A tyrosine on a loop, the only one at the site, lay beside a helical face rich in alanines on the target, an OmpA family protein from Rhizobiaceae. Charged residues flanked both ends of that face, and a strand ran alongside it. The binder was a helical minibinder of 88 residues.

Target sequence: MASLHLTNYSAGVYQLSSSQRTAIEHFVHTFEDTGLTFVVNGFSSSTADHERNLALSTARAAAVSELLVRLGVANDKIEQRSFGERLFSGNAGDGQITQSVLIHAE

Starting binder sequence: SFQQAVNDLKELISMLKNGASIEDVIDALREFAKEADTRIGRNTLENILEAFERIKKKEGSLSKEQREDFIEILEGLLPIFQRMAAFQ

A model of the two together, with the target as the first chain:
């Protein structure tokens, strides 16, 4: 299992930057044709409005999923999840790692 | 297919712009997620559904600001799914 963590999102932005796109392209190339599933986990800021945060994290995950599809990843090999402002499961080291997408190849 | 998700998102946007109640939007989201053809489409619709279910539980209805915010977010999602549908 391998991971890519995209952390350079501005507040409110779900569109991929060129550097994020390049990182995803390299990650997919490394694991293409391996049969692994790409799990795309979206995260947003730690604002008080959980519902908007959940929708923003969903848009972030969807933008990554769209790029994976365009790079040739089969639809059934992409699993999309979104967490809003919730802490990234236990790996953050602090509760302030938000505004991100975490991709696992597993 | 991704075209199904495109159609569902268009319907949700139309419903919100036309003043549909949160109950009607939730009912539509449940149906769309149940019938979704792709894991990406289903996961997206389910996450949006969760957001509306939380608003209904906490507040009972959509505020004007919430309605406008979700229209904006759904309008952002639409071209993402349109590009996936066109690529397929």
């Amino acid at each position: 299992m391998a991971s890519l963590h995209l952390t350079n999102y501005s507040a409110g932005v779900y569109q991929l930057s060129s550097s994020q796109r390049t990182a995803i392209e390299h990650f997919v190339h490394t694991f293409e044709d391996t049969g692994l599933t790409f799990v795309v986990n979206g995260f947003s800021s730690s604002t008080a409005d959980h519902e908007r945060n959940l929708a923003l994290s969903t848009a972030r995950a969807a933008a990554v999923s769209e790029l994976l599809v365009r790079l040739g990843v089969a639809n059934d090999k992409i699993e999309q999840r979104s967490f809003g402002e919730r802490l990234f499961s236990g790996n953050a080291g602090d509760g302030q790692i938000t505004q991100s997408v975490l991709i696992h190849a597993e | 297919s991704f075209q199904q998700a495109v159609n569902d998102l268009k319907e949700l946007i139309s419903m919100l712009k036309n003043g549909a109640s949160i109950e009607d939007v939730i009912d539509a989201l449940r149906e769309f997620a149940k019938e979704a053809d792709t894991r990406i489409g289903r996961n997206t619709l389910e996450n949006i559904l969760e957001a509306f279910e939380r608003i209904k539980k906490k507040e009972g209805s959509l505020s004007k600001e919430q309605r406008e915010d979700f229209i904006e977010i759904l309008e952002g999602l639409l071209p993402i799914f349109q590009r996936m549908a066109a690529f397929q």

All complexes were modeled and all binding outcomes predicted from those models, with nothing measured. At the start, the binder's third helix followed the target's strand and helix, while its fourth covered the helical face and reached the target's Tyr14. Each round mutated the best binder so far, called the reference.

Round 1 introduced p.Ile55Asn in the third helix, and predicted binding improved. The asparagine lay against the target's Glu51, as the isoleucine had, and a polar amide may suit that acidic neighbor better. The binder's Lys58 lost its salt bridge to Glu51, while its Ile40 gained a backbone hydrogen bond to the target's Asn75. This variant became the reference.

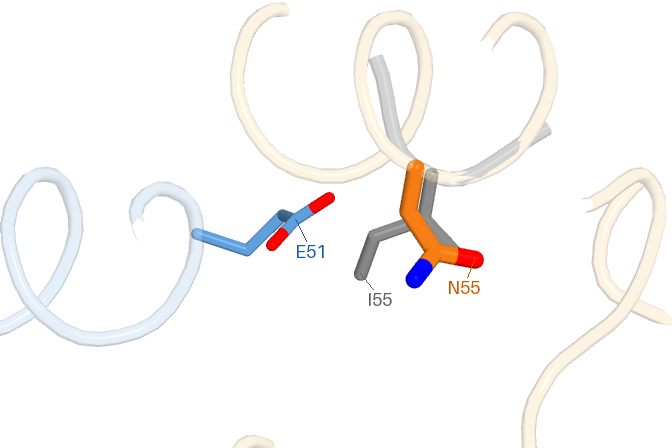
Close-up of p.Ile55Asn by the target's Glu51, with the old side chain gray, the new one orange and target residues blue. The close-ups each come from a single predicted structure, whose polar contacts are dashed; the text counts only contacts that most of the models share.

In silico, round 2's p.Gln66Glu, in the fourth helix, lowered affinity for the target. The glutamine had grazed the target's Asp49, whereas the glutamate made no lasting contact, possibly because the two acids repelled each other. The binder's Ile40 also lost its hydrogen bond to the target's Asn75. The mutation was dropped.

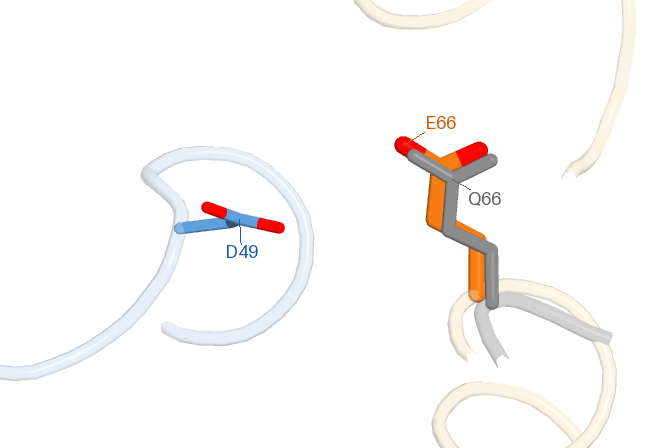
The binder's p.Gln66Glu with the target's Asp49.

Round 3 paired p.Phe2Ile with p.Phe70Ser, and by the model's reckoning the variant was a far weaker binder than the reference. Phe2, in the first helix, had rested on the target's Asn75, and Phe70, in the fourth, on the target's Glu51. The variant could not be placed reliably on the target. Losing either ring might have been responsible, and neither mutation was kept.

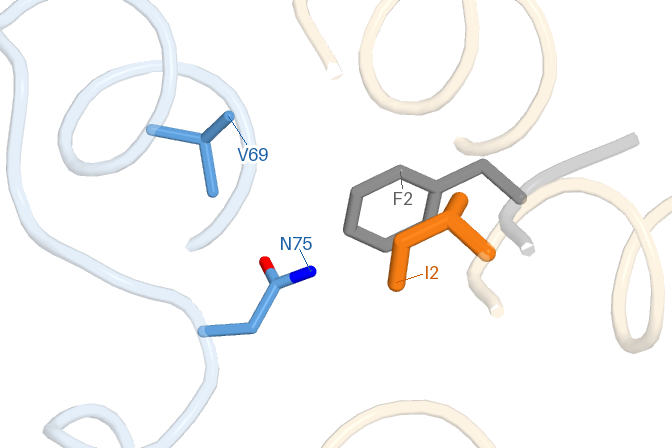
The binder's p.Phe2Ile with the target's Val69 and Asn75.

Relative to the reference, round 4's p.Thr44Val and p.Phe87Trp seemed to strongly disfavor the modeled complex. Thr44 had hydrogen bonded to the target's Gln80, which a valine side chain cannot do. Phe87 had covered the target's Val69 and Arg70, where tryptophan would need more room. No trustworthy arrangement emerged, the two effects could not be separated, and both mutations were discarded.

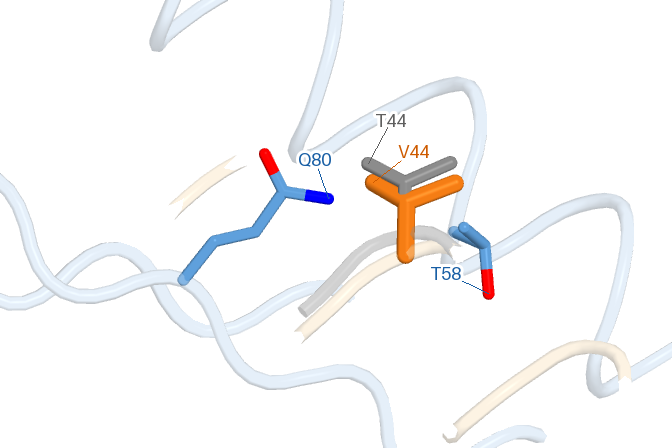
The binder's p.Thr44Val with the target's Thr58 and Gln80.

Against the target, round 5's p.Ile80Val made for a much worse predicted binder. Ile80, in the fourth helix, had nestled among the target's Tyr14, Ala62, Ala63 and Glu66. Valine is only one methylene smaller, yet the model found no convincing fit, suggesting that this hollow needed filling completely. Isoleucine stayed.

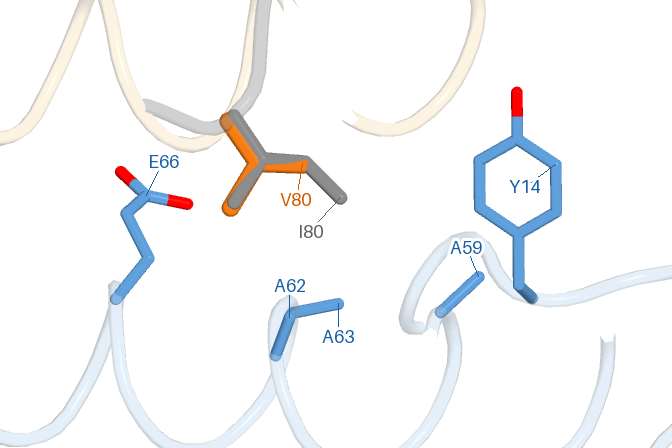
The binder's p.Ile80Val with the target's Tyr14, Ala59, Ala62, Ala63 and Glu66.

Round 6 combined p.Arg54Glu and p.Met84Tyr, and predicted binding suffered badly. Arg54 had touched the target's Arg86 despite their like charges, so an acid might have seemed suitable there. Met84 had lain across the target's Glu66 and Val69, where a rigid ring might fit poorly. The binder's placement became uncertain, leaving the cause unresolved, and the pair was rejected.

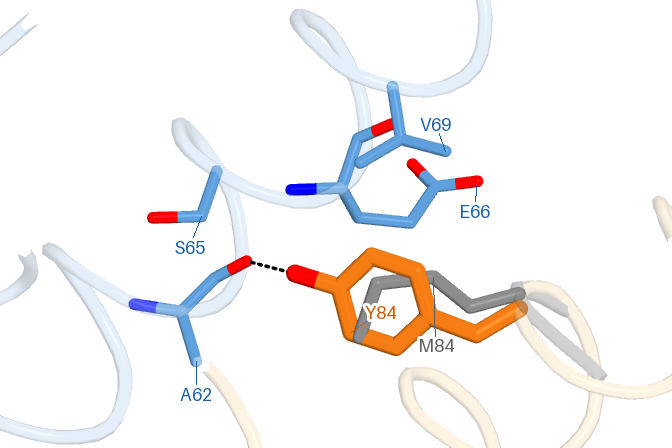
The binder's p.Met84Tyr with the target's Ala62, Ser65, Glu66 and Val69.

In silico, round 7's p.Ala51Val sharply lowered affinity. The alanine, in the third helix, had sat against the target's Leu54, and no dependable complex was obtained with valine. A branched side chain may have been too bulky where the helices approached closely. Alanine was retained.

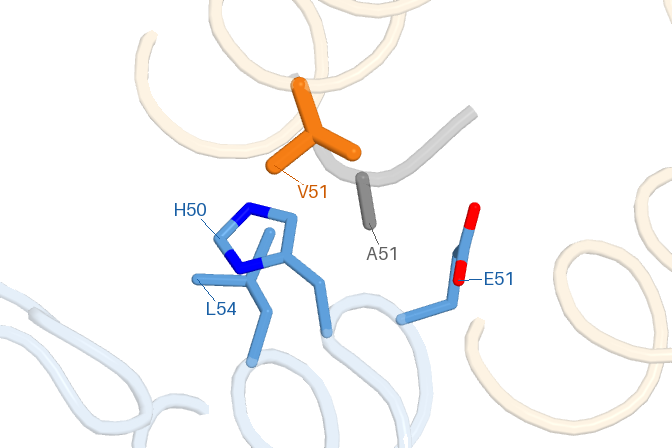
The binder's p.Ala51Val with the target's His50, Glu51 and Leu54.

By the model's reckoning, round 8's p.Arg54Phe variant was a weaker binder than the reference. The ring left the target's Arg86, which the arginine had touched, and settled on the target's His50 and Glu51. The binder's Glu59 also came near that glutamate. Removing one like-charge pairing thus introduced another, and a hydrophobic ring may have suited this polar edge poorly. Arginine stayed.

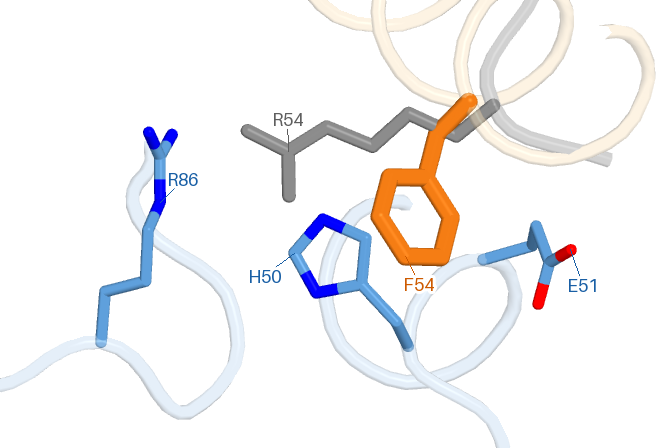
The binder's p.Arg54Phe with the target's His50, Glu51 and Arg86.

Relative to the reference, round 9's p.Phe2Leu seemed to disfavor complex formation in the model. Leucine only brushed the target's Asn75, on which the phenylalanine had rested. The binder's Ile40 lost its hydrogen bond to that asparagine and its contact with the target's Ser65. The larger ring probably steadied this end of the interface, and it was left in place.

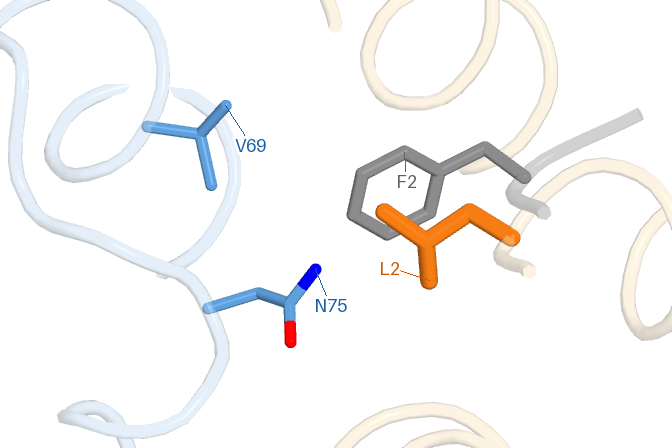
The binder's p.Phe2Leu with the target's Val69 and Asn75.

Against the target, round 10's p.Asp69Trp made for a much better predicted binder. The aspartate, in the fourth helix, had contacted only the target's Arg52, while the tryptophan spread over Arg52, Ala55 and Leu56. An indole can lie along an arginine and bury nonpolar surface beside it, which plausibly explained the gain. The binder's Lys58 also formed salt bridges with the target's Asp49 and Glu51, although its Glu50 lost one with the target's Arg86. This variant became the reference.

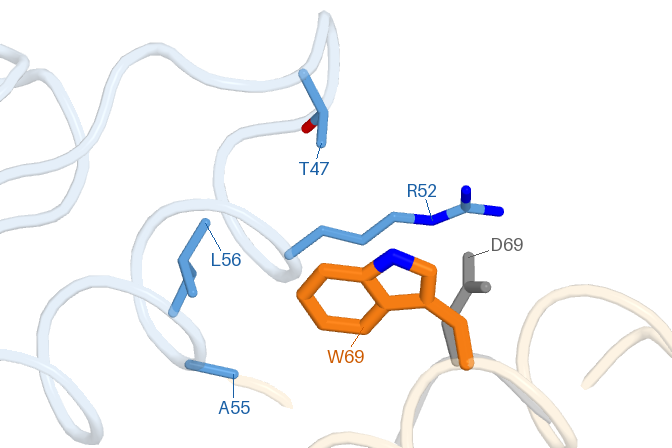
The binder's p.Asp69Trp with the target's Thr47, Arg52, Ala55 and Leu56.

Round 11 tried p.Ile80Asn, and predicted binding suffered severely. A polar amide replaced the hydrocarbon that had met the target's Tyr14, Ala62, Ala63 and Glu66, and the model could not settle on a binding mode. Together with the valine result, this suggested that the spot needed both bulk and nonpolar character. The reference stood.

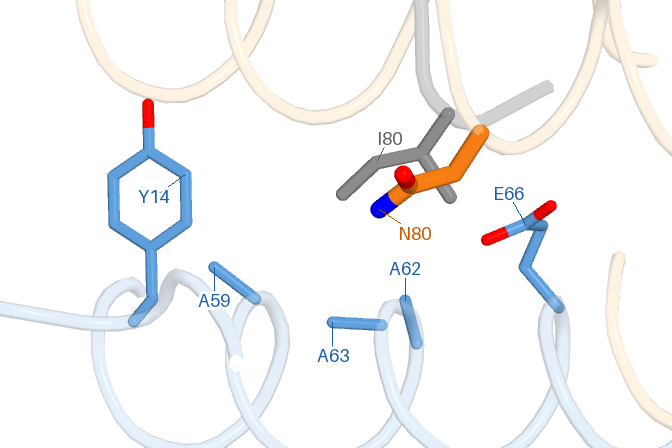
The binder's p.Ile80Asn with the target's Tyr14, Ala59, Ala62, Ala63 and Glu66.

In silico, round 12's p.Glu65Asp and p.Trp69Met together lowered affinity greatly. Glu65 had formed a salt bridge with the target's Arg52, which the shorter aspartate did not keep. Methionine touched the target's Glu51 and Arg52 but gave up the tryptophan's hold on Ala55 and Leu56. Either loss could have mattered, and both mutations were set aside.

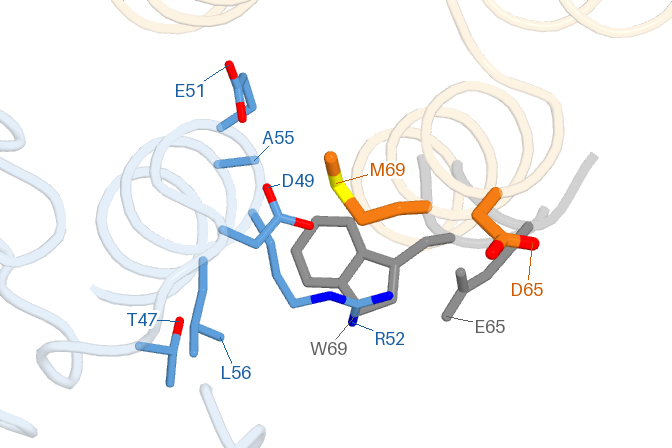
The binder's p.Trp69Met and p.Glu65Asp with target residues including Glu51, Arg52, Ala55 and Leu56.

By the model's reckoning, round 13's p.Glu72Asp variant was a far weaker binder than the reference. Neither acid at this fourth-helix position held a contact with the target, so the contacts did not explain the result. Aspartate's lower helix propensity was one possibility. Glutamate stayed.

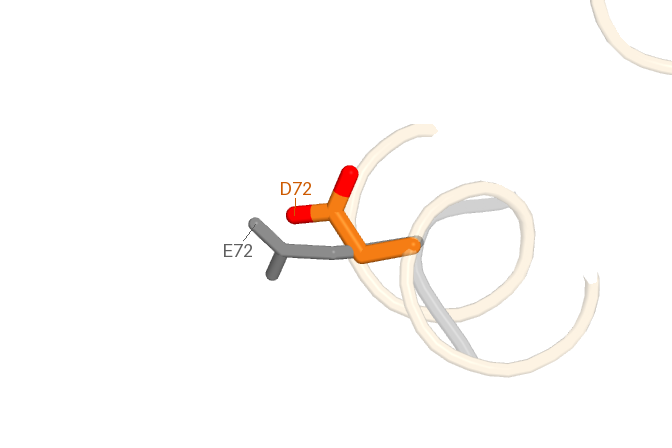
The binder's p.Glu72Asp, with no target residue near enough to be drawn.

Relative to the reference, round 14's p.Met84Ile seemed to strongly disfavor the predicted complex. Methionine had stretched over the target's Glu66 and Val69, but with isoleucine the binder had no credible placement. A long, flexible chain may have fitted where a branched one could not, a reading consistent with the tyrosine in round 6. Methionine was kept.

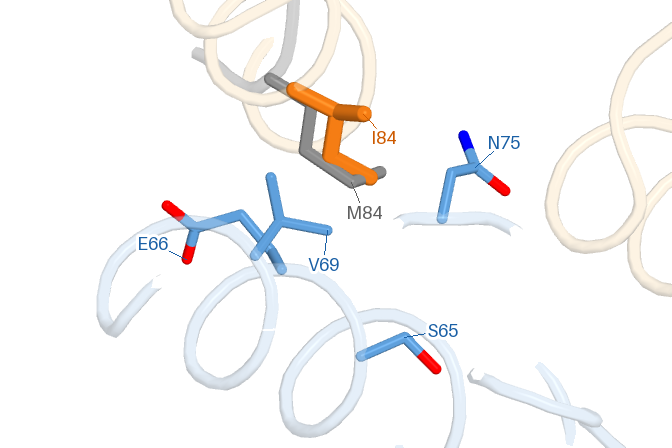
The binder's p.Met84Ile with the target's Ser65, Glu66, Val69 and Asn75.

Against the target, round 15's p.Ala51Val with p.Glu65Asp made for a much worse predicted binder. Valine touched the target's Leu54 and Ala55 as well as Glu51, which the alanine now contacted, while the binder's Ile48 lost Ala55 and its Thr44 lost the target's Thr58. This looked like crowding, in keeping with round 7. The aspartate, however, also traded the salt bridge with the target's Arg52 for a glancing contact, so the shares of the loss were unclear. Neither mutation was carried forward.

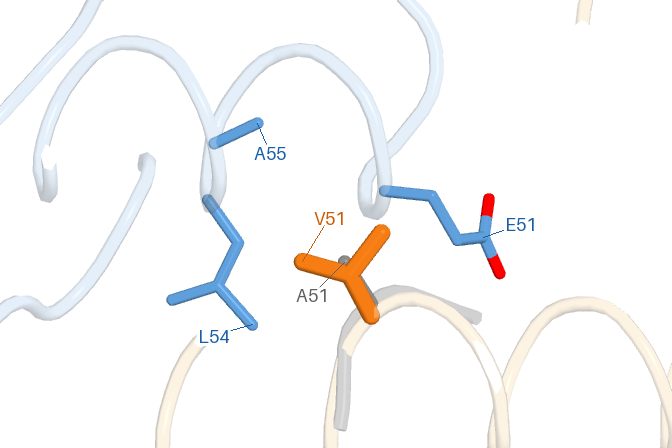
The binder's p.Ala51Val with the target's Glu51, Leu54 and Ala55.

Round 16 introduced p.Asn43Leu in the third helix, and predicted binding suffered heavily. The asparagine had hydrogen bonded to the backbone of the target's Gln80. Leucine lay against that strand at Glu79 and Gln80 but could not make the bond, probably leaving a backbone polar group unsatisfied. The binder's Thr44 also parted from the target's Thr58. Asparagine remained.

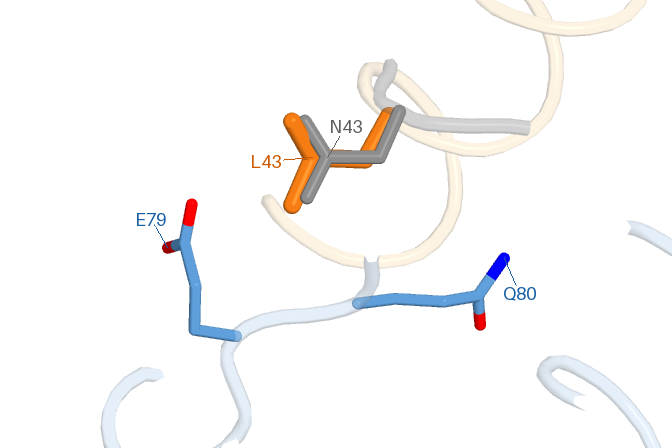
The binder's p.Asn43Leu with the target's Glu79 and Gln80.

In silico, round 17's p.Ala20Ser and p.Arg39Lys together raised affinity. Position 20, in a binder loop, had no stable target contact before or after. Lysine, in the third helix, preserved the arginine's salt bridge to the target's Glu79 but lost its other contacts, including a hydrogen bond to the backbone of Asp76. The contacts did not explain the gain, and neither mutation could be credited alone. Both were kept.

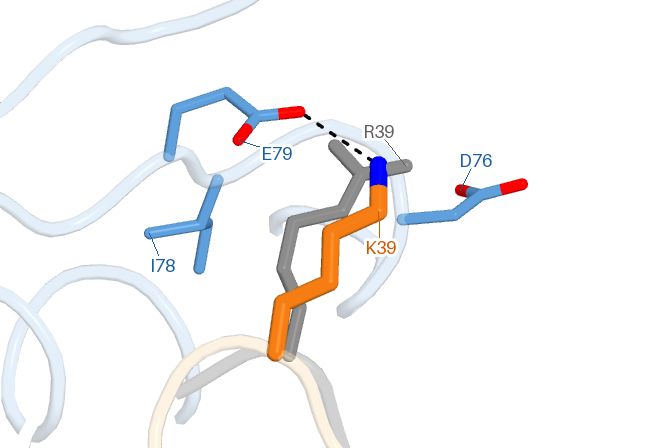
The binder's p.Arg39Lys with the target's Asp76, Ile78 and Glu79.

That variant was the best overall, carrying p.Ala20Ser, p.Arg39Lys, p.Ile55Asn and p.Asp69Trp. Its interface was modeled with confidence, and it was predicted to bind far better than the starting design.

Final binder sequence: SFQQAVNDLKELISMLKNGSSIEDVIDALREFAKEADTKIGRNTLENILEAFERNKKKEGSLSKEQREWFIEILEGLLPIFQRMAAFQ

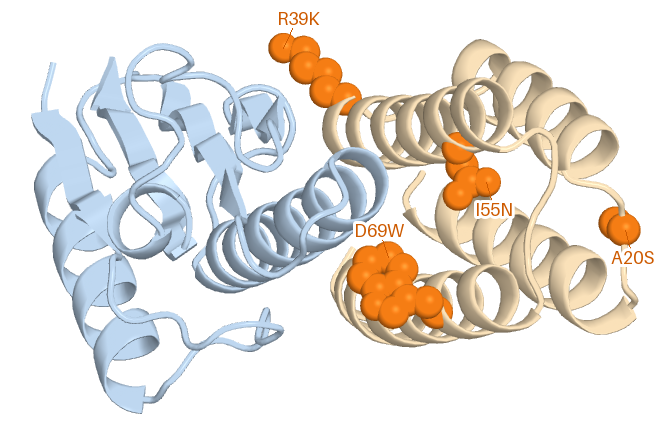
The whole final complex, with the target pale blue, the binder pale orange and side chains that differ from the start as orange spheres.

The predictions favored nonpolar cover along the target's helix: tryptophan at binder position 69 over the target's Arg52 and Ala55, isoleucine at 80 beside Tyr14, Ala62 and Ala63, and flexible methionine at 84 over Glu66 and Val69. They also preferred phenylalanine at 2, by the target's Asn75, and a small alanine at 51.

Along the target's strand, they favored a hydrogen-bonding asparagine at binder position 43, facing the Gln80 backbone. The edges suited polar side chains, such as asparagine at 55 and arginine at 54. The best model also retained hydrogen bonds from the binder's Thr44 and Asn47 and salt bridges from its Lys39, Lys58, Glu65 and Arg83, although their separate contributions were not established.

The predictions argued against a smaller or polar residue at binder position 80, branching at 51 or 84, a hydrophobe at 43 or 54, and an acid at 66 near the target's Asp49. Even shortening a glutamate outside the interface, at 72, was predicted to be costly.